# A helical minibinder for a phage head-tail connector protein

The starting design is an 86-residue minibinder that lays its first and third helices against a phage head-tail connector protein from Oscillospiraceae.

Target: MAVALANVKTALGISASVYDVELTALIASAEADLKLSGIVVYEATDPLIVTAVTAYCQANRGTDVDKRQKYAEMYKAQKRNLMLASEYTEVVVEA

Starting design: SEEERERRRKELEREIQEVLAEALQRMIKVFDEKRPSKRELERIYNEAKRKLDRLIEKARRYGLEEYEPNIEQILADLWSLVNEVR

Computed backbone of the complex, before any changes:
Amino acid sequence: MAVALANVKTALGISASVYDVELTALIASAEADLKLSGIVVYEATDPLIVTAVTAYCQANRGTDVDKRQKYAEMYKAQKRNLMLASEYTEVVVEA
Amino acid sequence: SEEERERRRKELEREIQEVLAEALQRMIKVFDEKRPSKRELERIYNEAKRKLDRLIEKARRYGLEEYEPNIEQILADLWSLVNEVR
Repeated sequence: MAVALANVKTALGISASVYDVELTALIASAEADLKLSGIVVYEATDPLIVTAVTAYCQANRGTDVDKRQKYAEMYKAQKRNLMLASEYTEVVVEA
Repeated sequence: SEEERERRRKELEREIQEVLAEALQRMIKVFDEKRPSKRELERIYNEAKRKLDRLIEKARRYGLEEYEPNIEQILADLWSLVNEVR
């Protein structure tokens, strides 16, 4: 289930639609990275997931290299934390 | 009992996750400012540290010491976010 763009925009204090295409692409990238780490079970509005995806978006947009690095650290920390919880890491077994 | 241990494990996992998520949500907002305040980041860290220290003690009481390294990593991650701000 895709993370809600509206929740990410709210977390960032963004109301303008001019960023929607960029944020949508970054959300998809974040979700692909979460999936690679086994984080595949979540609600679109789950605040723990929204927090991770928001940090990922900020790590990959903007021109301030130092801030982007801090956001990347936040994403990695939250992703590690999500991997600890069995409720997020249901393994999909393929035949 | 095995049922009680599993219940305690899920409780502890949730509590750890909530402390980190709350701290990160607050730090995201601080870093979005033109001049992120180190004092505000330190306050967020200290509040999170108090909660995480209690969760370390809780993990020991529950016999779930395997979570202590993860809590320590969270503390290190949060401190790294604070320590780079001038």

Helix 1 supplies a largely nonpolar stripe, the following loop reaches the target's Lys67, and helix 3 forms a salt bridge between binder Asp77 and target Arg80. All structures and binding effects here come from a prediction model, not from laboratory tests. Each trial makes substitutions in the parent sequence, the best design up to that point.

## The two contact helices

Binder Asn70, in helix 3, rests against target Leu84. Is N70M predicted to improve binding, or is it a liability?

Result: It's a large liability, and the model cannot place the binder reliably. The site may need a short polar side chain.

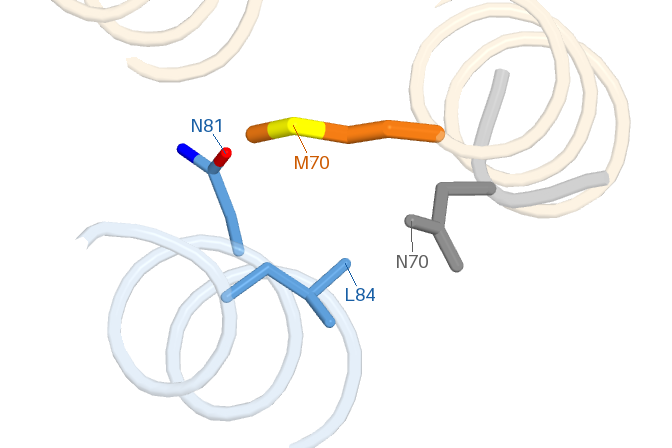
N70M beside target Asn81 and Leu84, with the old side chain gray, the new one orange and target residues blue. The close-ups each come from a single predicted structure, whose polar contacts are dashed; the text follows the consensus of the predictions, so the two can differ.

Binder Phe31, in helix 1, lies against target Lys70, Tyr71 and Met74. Does F31Y show enhanced predicted affinity over the parent sequence?

Result: Yes, enhanced, and it is carried forward. Tyrosine keeps the same packing partners. Its hydroxyl may suit a partly exposed site, but no new contact explains the gain.

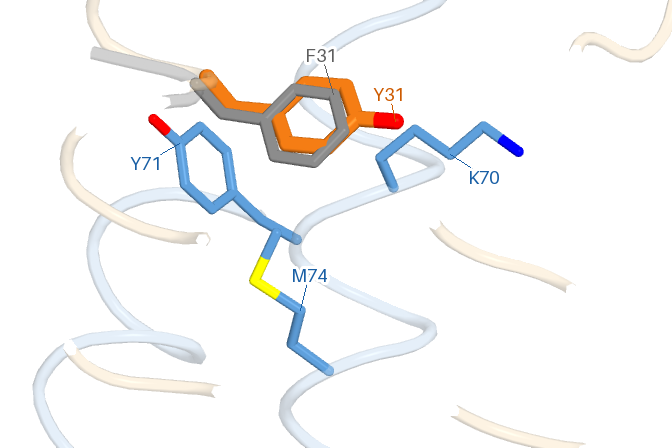
F31Y with target Lys70, Tyr71 and Met74.

Binder Leu20 touches target Asn81. Which better describes the L20I variant: a stronger predicted binder than the parent sequence, or a weaker one?

Result: Neither; it is about equivalent and is not kept. Isoleucine still touches Asn81, and gains along helix 1 may offset hydrogen bonds lost at binder Ser80.

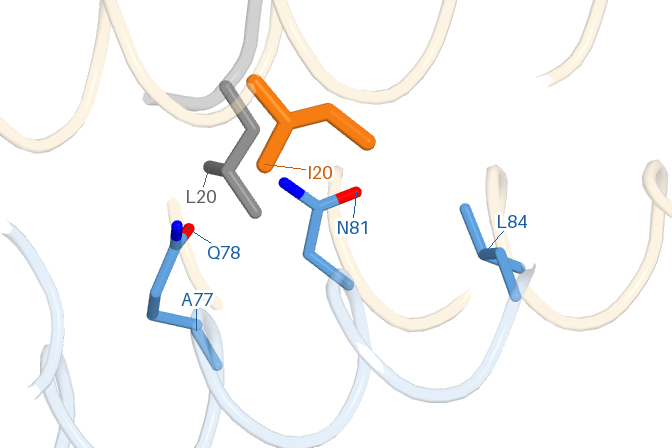
L20I with target Ala77, Gln78, Asn81 and Leu84.

## The patch around target Asn81

Binder Gln17 contacts target Leu48 and hydrogen-bonds to target Asn81. Does Q17E improve modelled binding, or is it a liability?

Result: It's a liability. Glutamate keeps the packing and reaches target Ala85, but loses the hydrogen bonds. Its side chain cannot donate one, and its negative charge is probably repelled by nearby target Glu87.

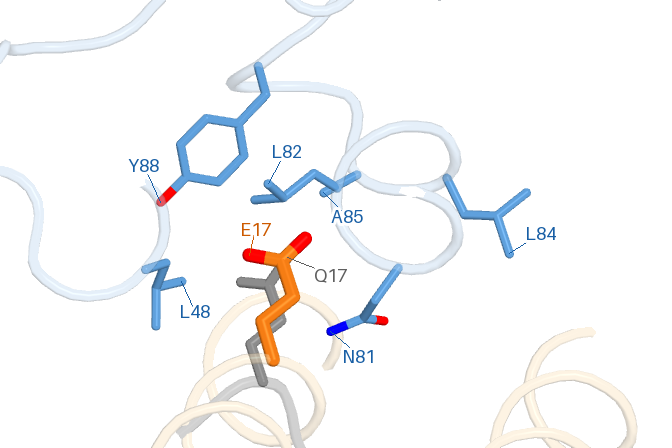
Q17E with target Leu48, Asn81 and Ala85.

Q17H puts a ring in place of the same glutamine, between target Leu48 and Asn81. Is its predicted affinity enhanced over the parent sequence?

Result: No, greatly diminished. Histidine hydrogen-bonds to Asn81 and touches target Ala85, but leaves Leu48. The rigid ring may fit poorly, though the contacts hardly explain so large a drop.

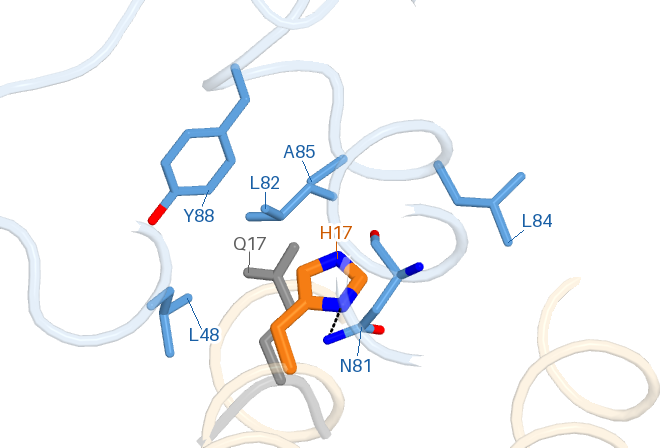
Q17H with target Leu48, Asn81 and Ala85.

## Helix 1 and the loop that follows

Binder Tyr31 sits against target Lys70, Tyr71 and Met74. Is Y31L a stronger predicted binder than the parent sequence, or a weaker one?

Result: A far weaker one, with no dependable binding geometry. Since phenylalanine and tyrosine both dock, this surface probably needs a broad aromatic ring.

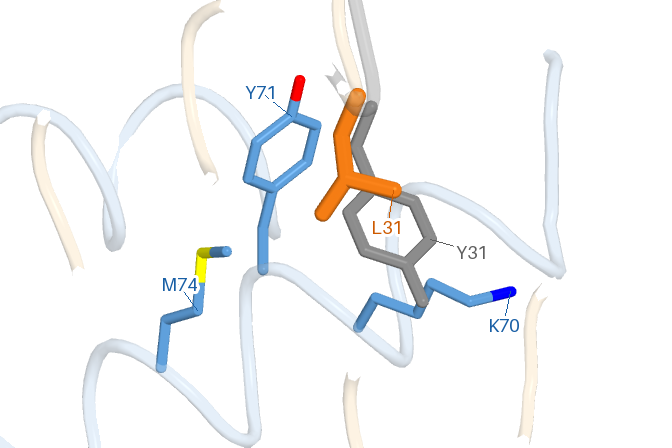
Y31L with target Lys70, Tyr71 and Met74.

Binder Glu13 touches target Leu84 and Ala85, while the backbone of binder Glu33 hydrogen-bonds to target Lys67. Is E13D/E33I expected to improve binding, or is it a liability?

Result: It's a large liability. Neither new residue holds a lasting contact. Aspartate may be too short, and isoleucine may distort the loop, but their effects cannot be separated.

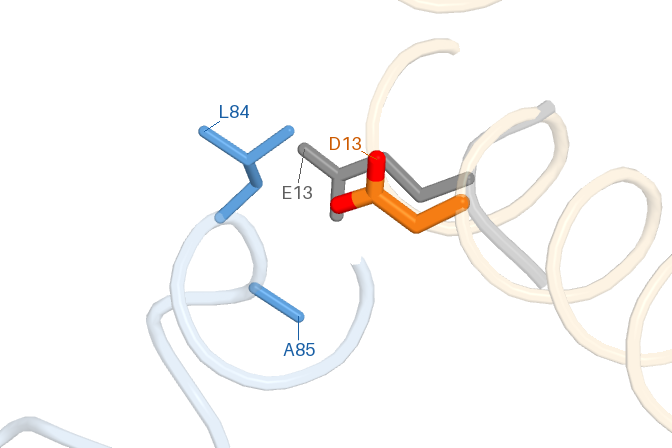
E13D with target Leu84 and Ala85.

Binder Lys34, in the loop, only grazes target Lys67. Does K34Q show enhanced computed affinity over the parent sequence?

Result: No, comparable, and it is not kept. Glutamine makes equally little contact, so the charge here seems unimportant.

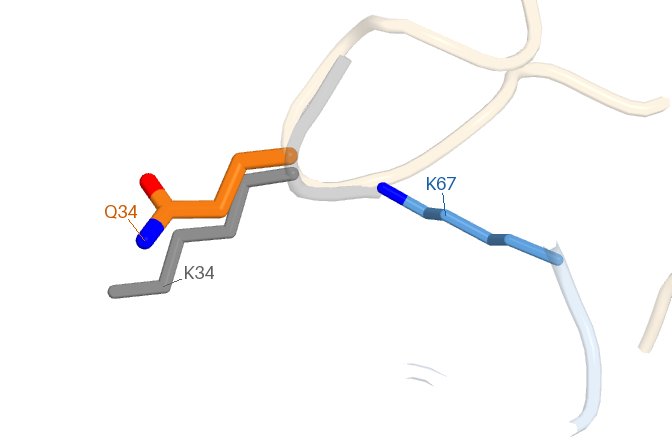
K34Q beside target Lys67.

Binder Met27 brushes target Met74. Is M27I predicted to bind more strongly than the parent sequence, or more weakly?

Result: Far more weakly, even though Ile27 and binder Ile28 both gain packing against Met74. The contacts do not explain this; a branched side chain may disturb the binder's own helix packing.

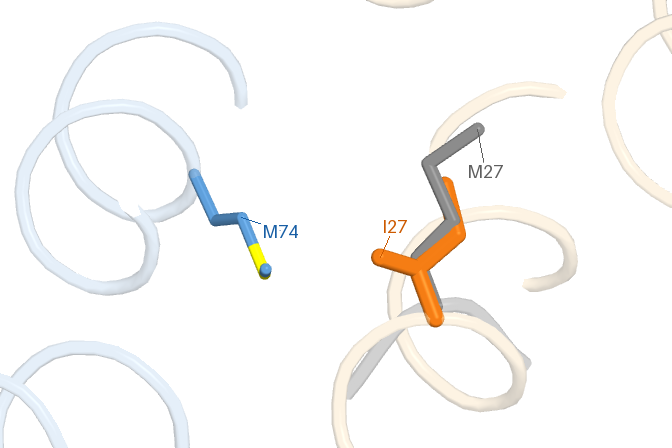
M27I beside target Met74.

Binder Ile16 leans on target Leu84. Does I16L improve predicted binding, or is it a liability?

Result: It's a liability. Leucine loses Leu84, while its backbone gains a hydrogen bond to target Asn81. Isoleucine's shape probably suits that nonpolar contact better.

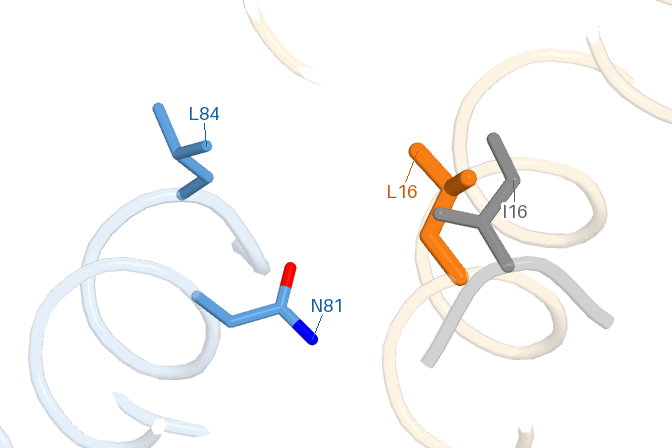
I16L with target Asn81 and Leu84.

Binder Gln17 meets target Leu48 and Asn81, and binder Gln25 hydrogen-bonds to target Thr51. Does Q17N/Q25M show enhanced modelled affinity over the parent sequence?

Result: Yes, enhanced, and both substitutions are carried forward. Asn17 keeps Leu48 and hydrogen-bonds to target Gln78 and the backbone of target Asn81 and Leu82. Met25 gives up its predecessor's hydrogen bond but lies against target Ala11 and Thr51. Binder Leu20 and Ala21 also gain contacts, suggesting a closer seating of helix 1, though neither substitution can be credited alone.

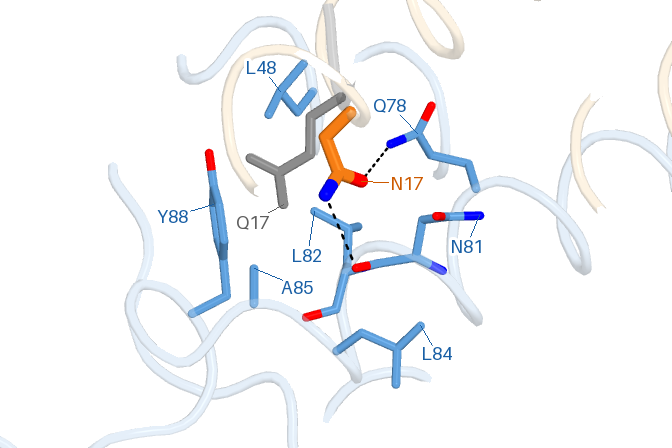
Q17N with target Leu48, Gln78, Asn81 and Leu82.

Binder Lys34 still just skims target Lys67. Is K34I a stronger predicted binder than the parent sequence, or a weaker one?

Result: Neither; it is about equivalent and is not kept. Isoleucine, like glutamine, hardly engages Lys67, suggesting a tolerant position at the rim.

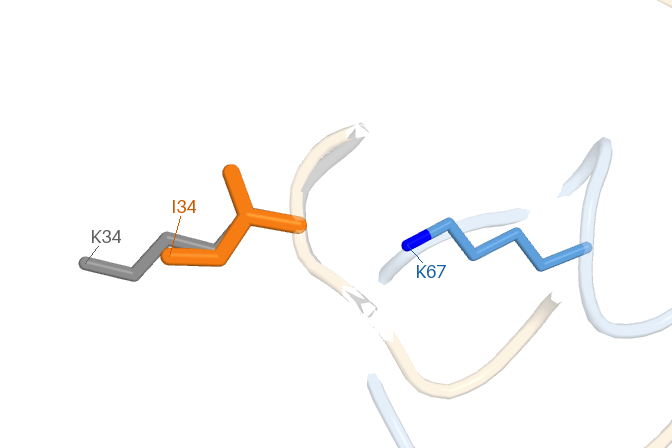
K34I beside target Lys67.

## Helix 3 and its surroundings

Binder Ile74 presses against target Asn81. Is I74T predicted to improve binding, or is it a liability?

Result: It improves predicted binding and is carried forward. Threonine hydrogen-bonds to target Arg80 and Asn81, and binder Lys10 and Ser80 gain contacts too. Its hydroxyl probably satisfies polar groups that isoleucine could only cover.

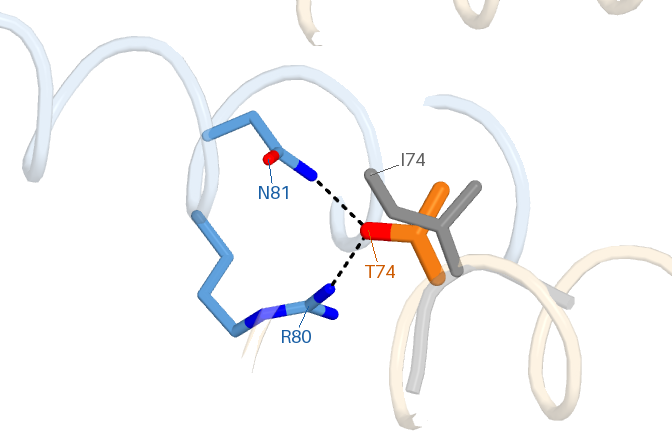
I74T with target Arg80 and Asn81.

Binder Arg86, the terminal residue, has no persistent target contact. Does R86K show enhanced predicted affinity over the parent sequence?

Result: No, comparable, and it is not kept. Lysine preserves the charge and likewise stays clear of the target.

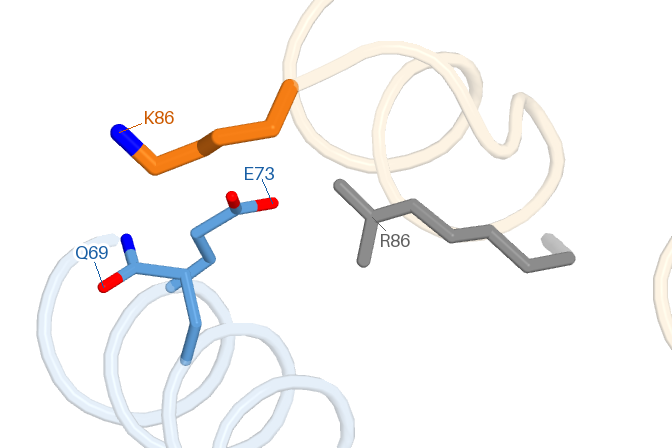
R86K with target Gln69 and Glu73, the old binder superimposed on the new pose.

Binder Glu84 makes only glancing contact with target Lys70. Is E84D expected to bind more strongly than the parent sequence, or more weakly?

Result: Neither; it is about equivalent and is not kept. Aspartate also just grazes Lys70, so length seems to matter little.

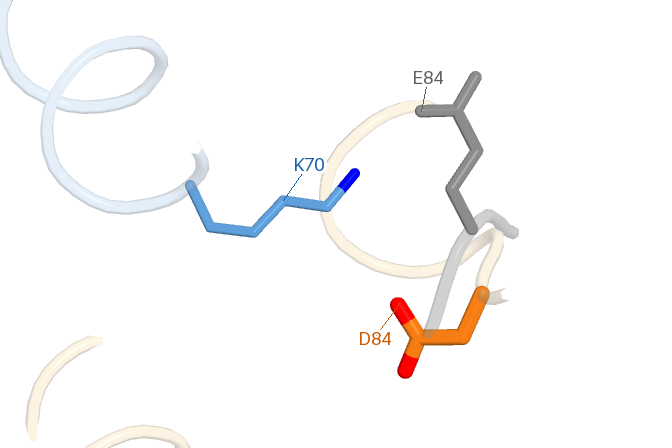
E84D beside target Lys70.

Binder Leu81 contacts target Lys70, Glu73 and Met74, and binder Glu84 skims that same lysine. Does L81I/E84K improve computed binding, or is it a liability?

Result: Neither; it's neutral and is not kept. Ile81 loses Lys70 but holds the other partners. Lys84 hardly meets the target, which may be why reversing the charge is tolerated.

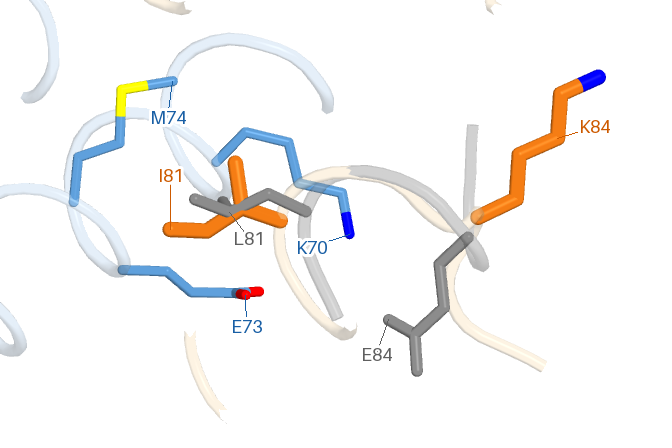
L81I/E84K with target Lys70, Glu73 and Met74.

Binder Ile28 nestles among target Thr54, Ala55, Tyr71 and Met74, while binder Ser80 hydrogen-bonds to target Lys70 and Glu73. Does I28M/S80R show enhanced predicted affinity over the parent sequence?

Result: No, comparable, and it is not kept. Met28 keeps the same partners, while Arg80 of the binder makes no stable contact. Both sites may be tolerant, or the effects may cancel.

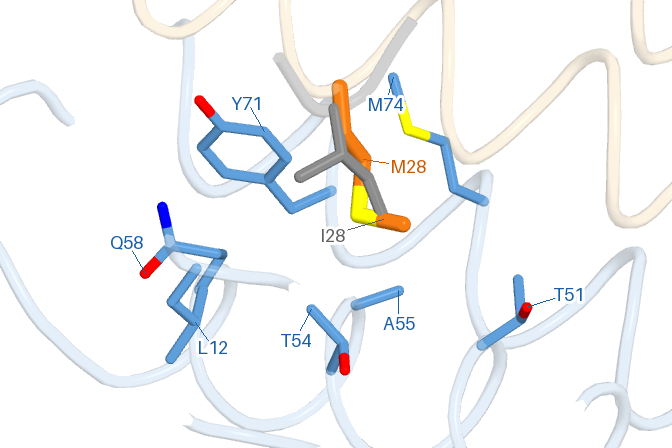
I28M with target Thr54, Ala55, Tyr71 and Met74.

## What this target wants from a binder

The best design carries Q17N/Q25M/F31Y/I74T. It is predicted to bind far better than the starting design, with a confidently modelled interface.

Final design: SEEERERRRKELEREINEVLAEALMRMIKVYDEKRPSKRELERIYNEAKRKLDRLIEKARRYGLEEYEPNIEQTLADLWSLVNEVR

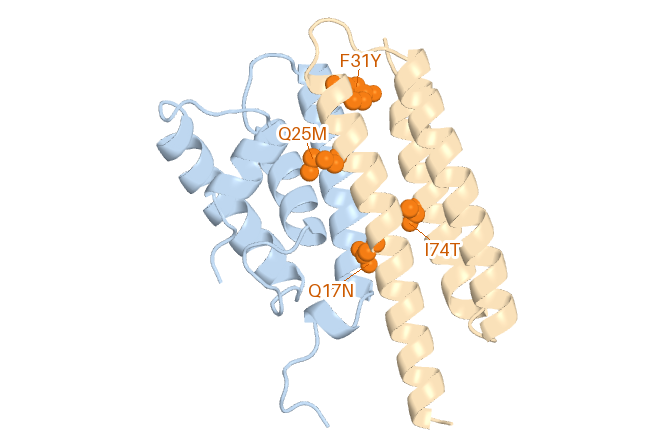
The final complex, with the target pale blue, the binder pale orange and side chains that differ from the start as orange spheres.

The predictions favor a nonpolar stripe on helix 1, formed by binder Leu20, Ala21, Leu24, Met25 and Ile28, leading to an aromatic ring at position 31. Tyrosine does best there, against target Lys70, Tyr71 and Met74.

Around target Gln78, Arg80 and Asn81, they favor small, neutral hydrogen-bonding side chains: binder Asn17 (tested only together with Met25), Asn70 and Thr74. Binder Arg14 and Asp77 form salt bridges with target Glu87 and Arg80, respectively, though neither is varied. Binder positions 34, 84 and 86 appear tolerant.

The predictions argue against glutamate or histidine at binder position 17, leucine at 16 or 31, isoleucine at 27, methionine at 70, and the E13D/E33I pair.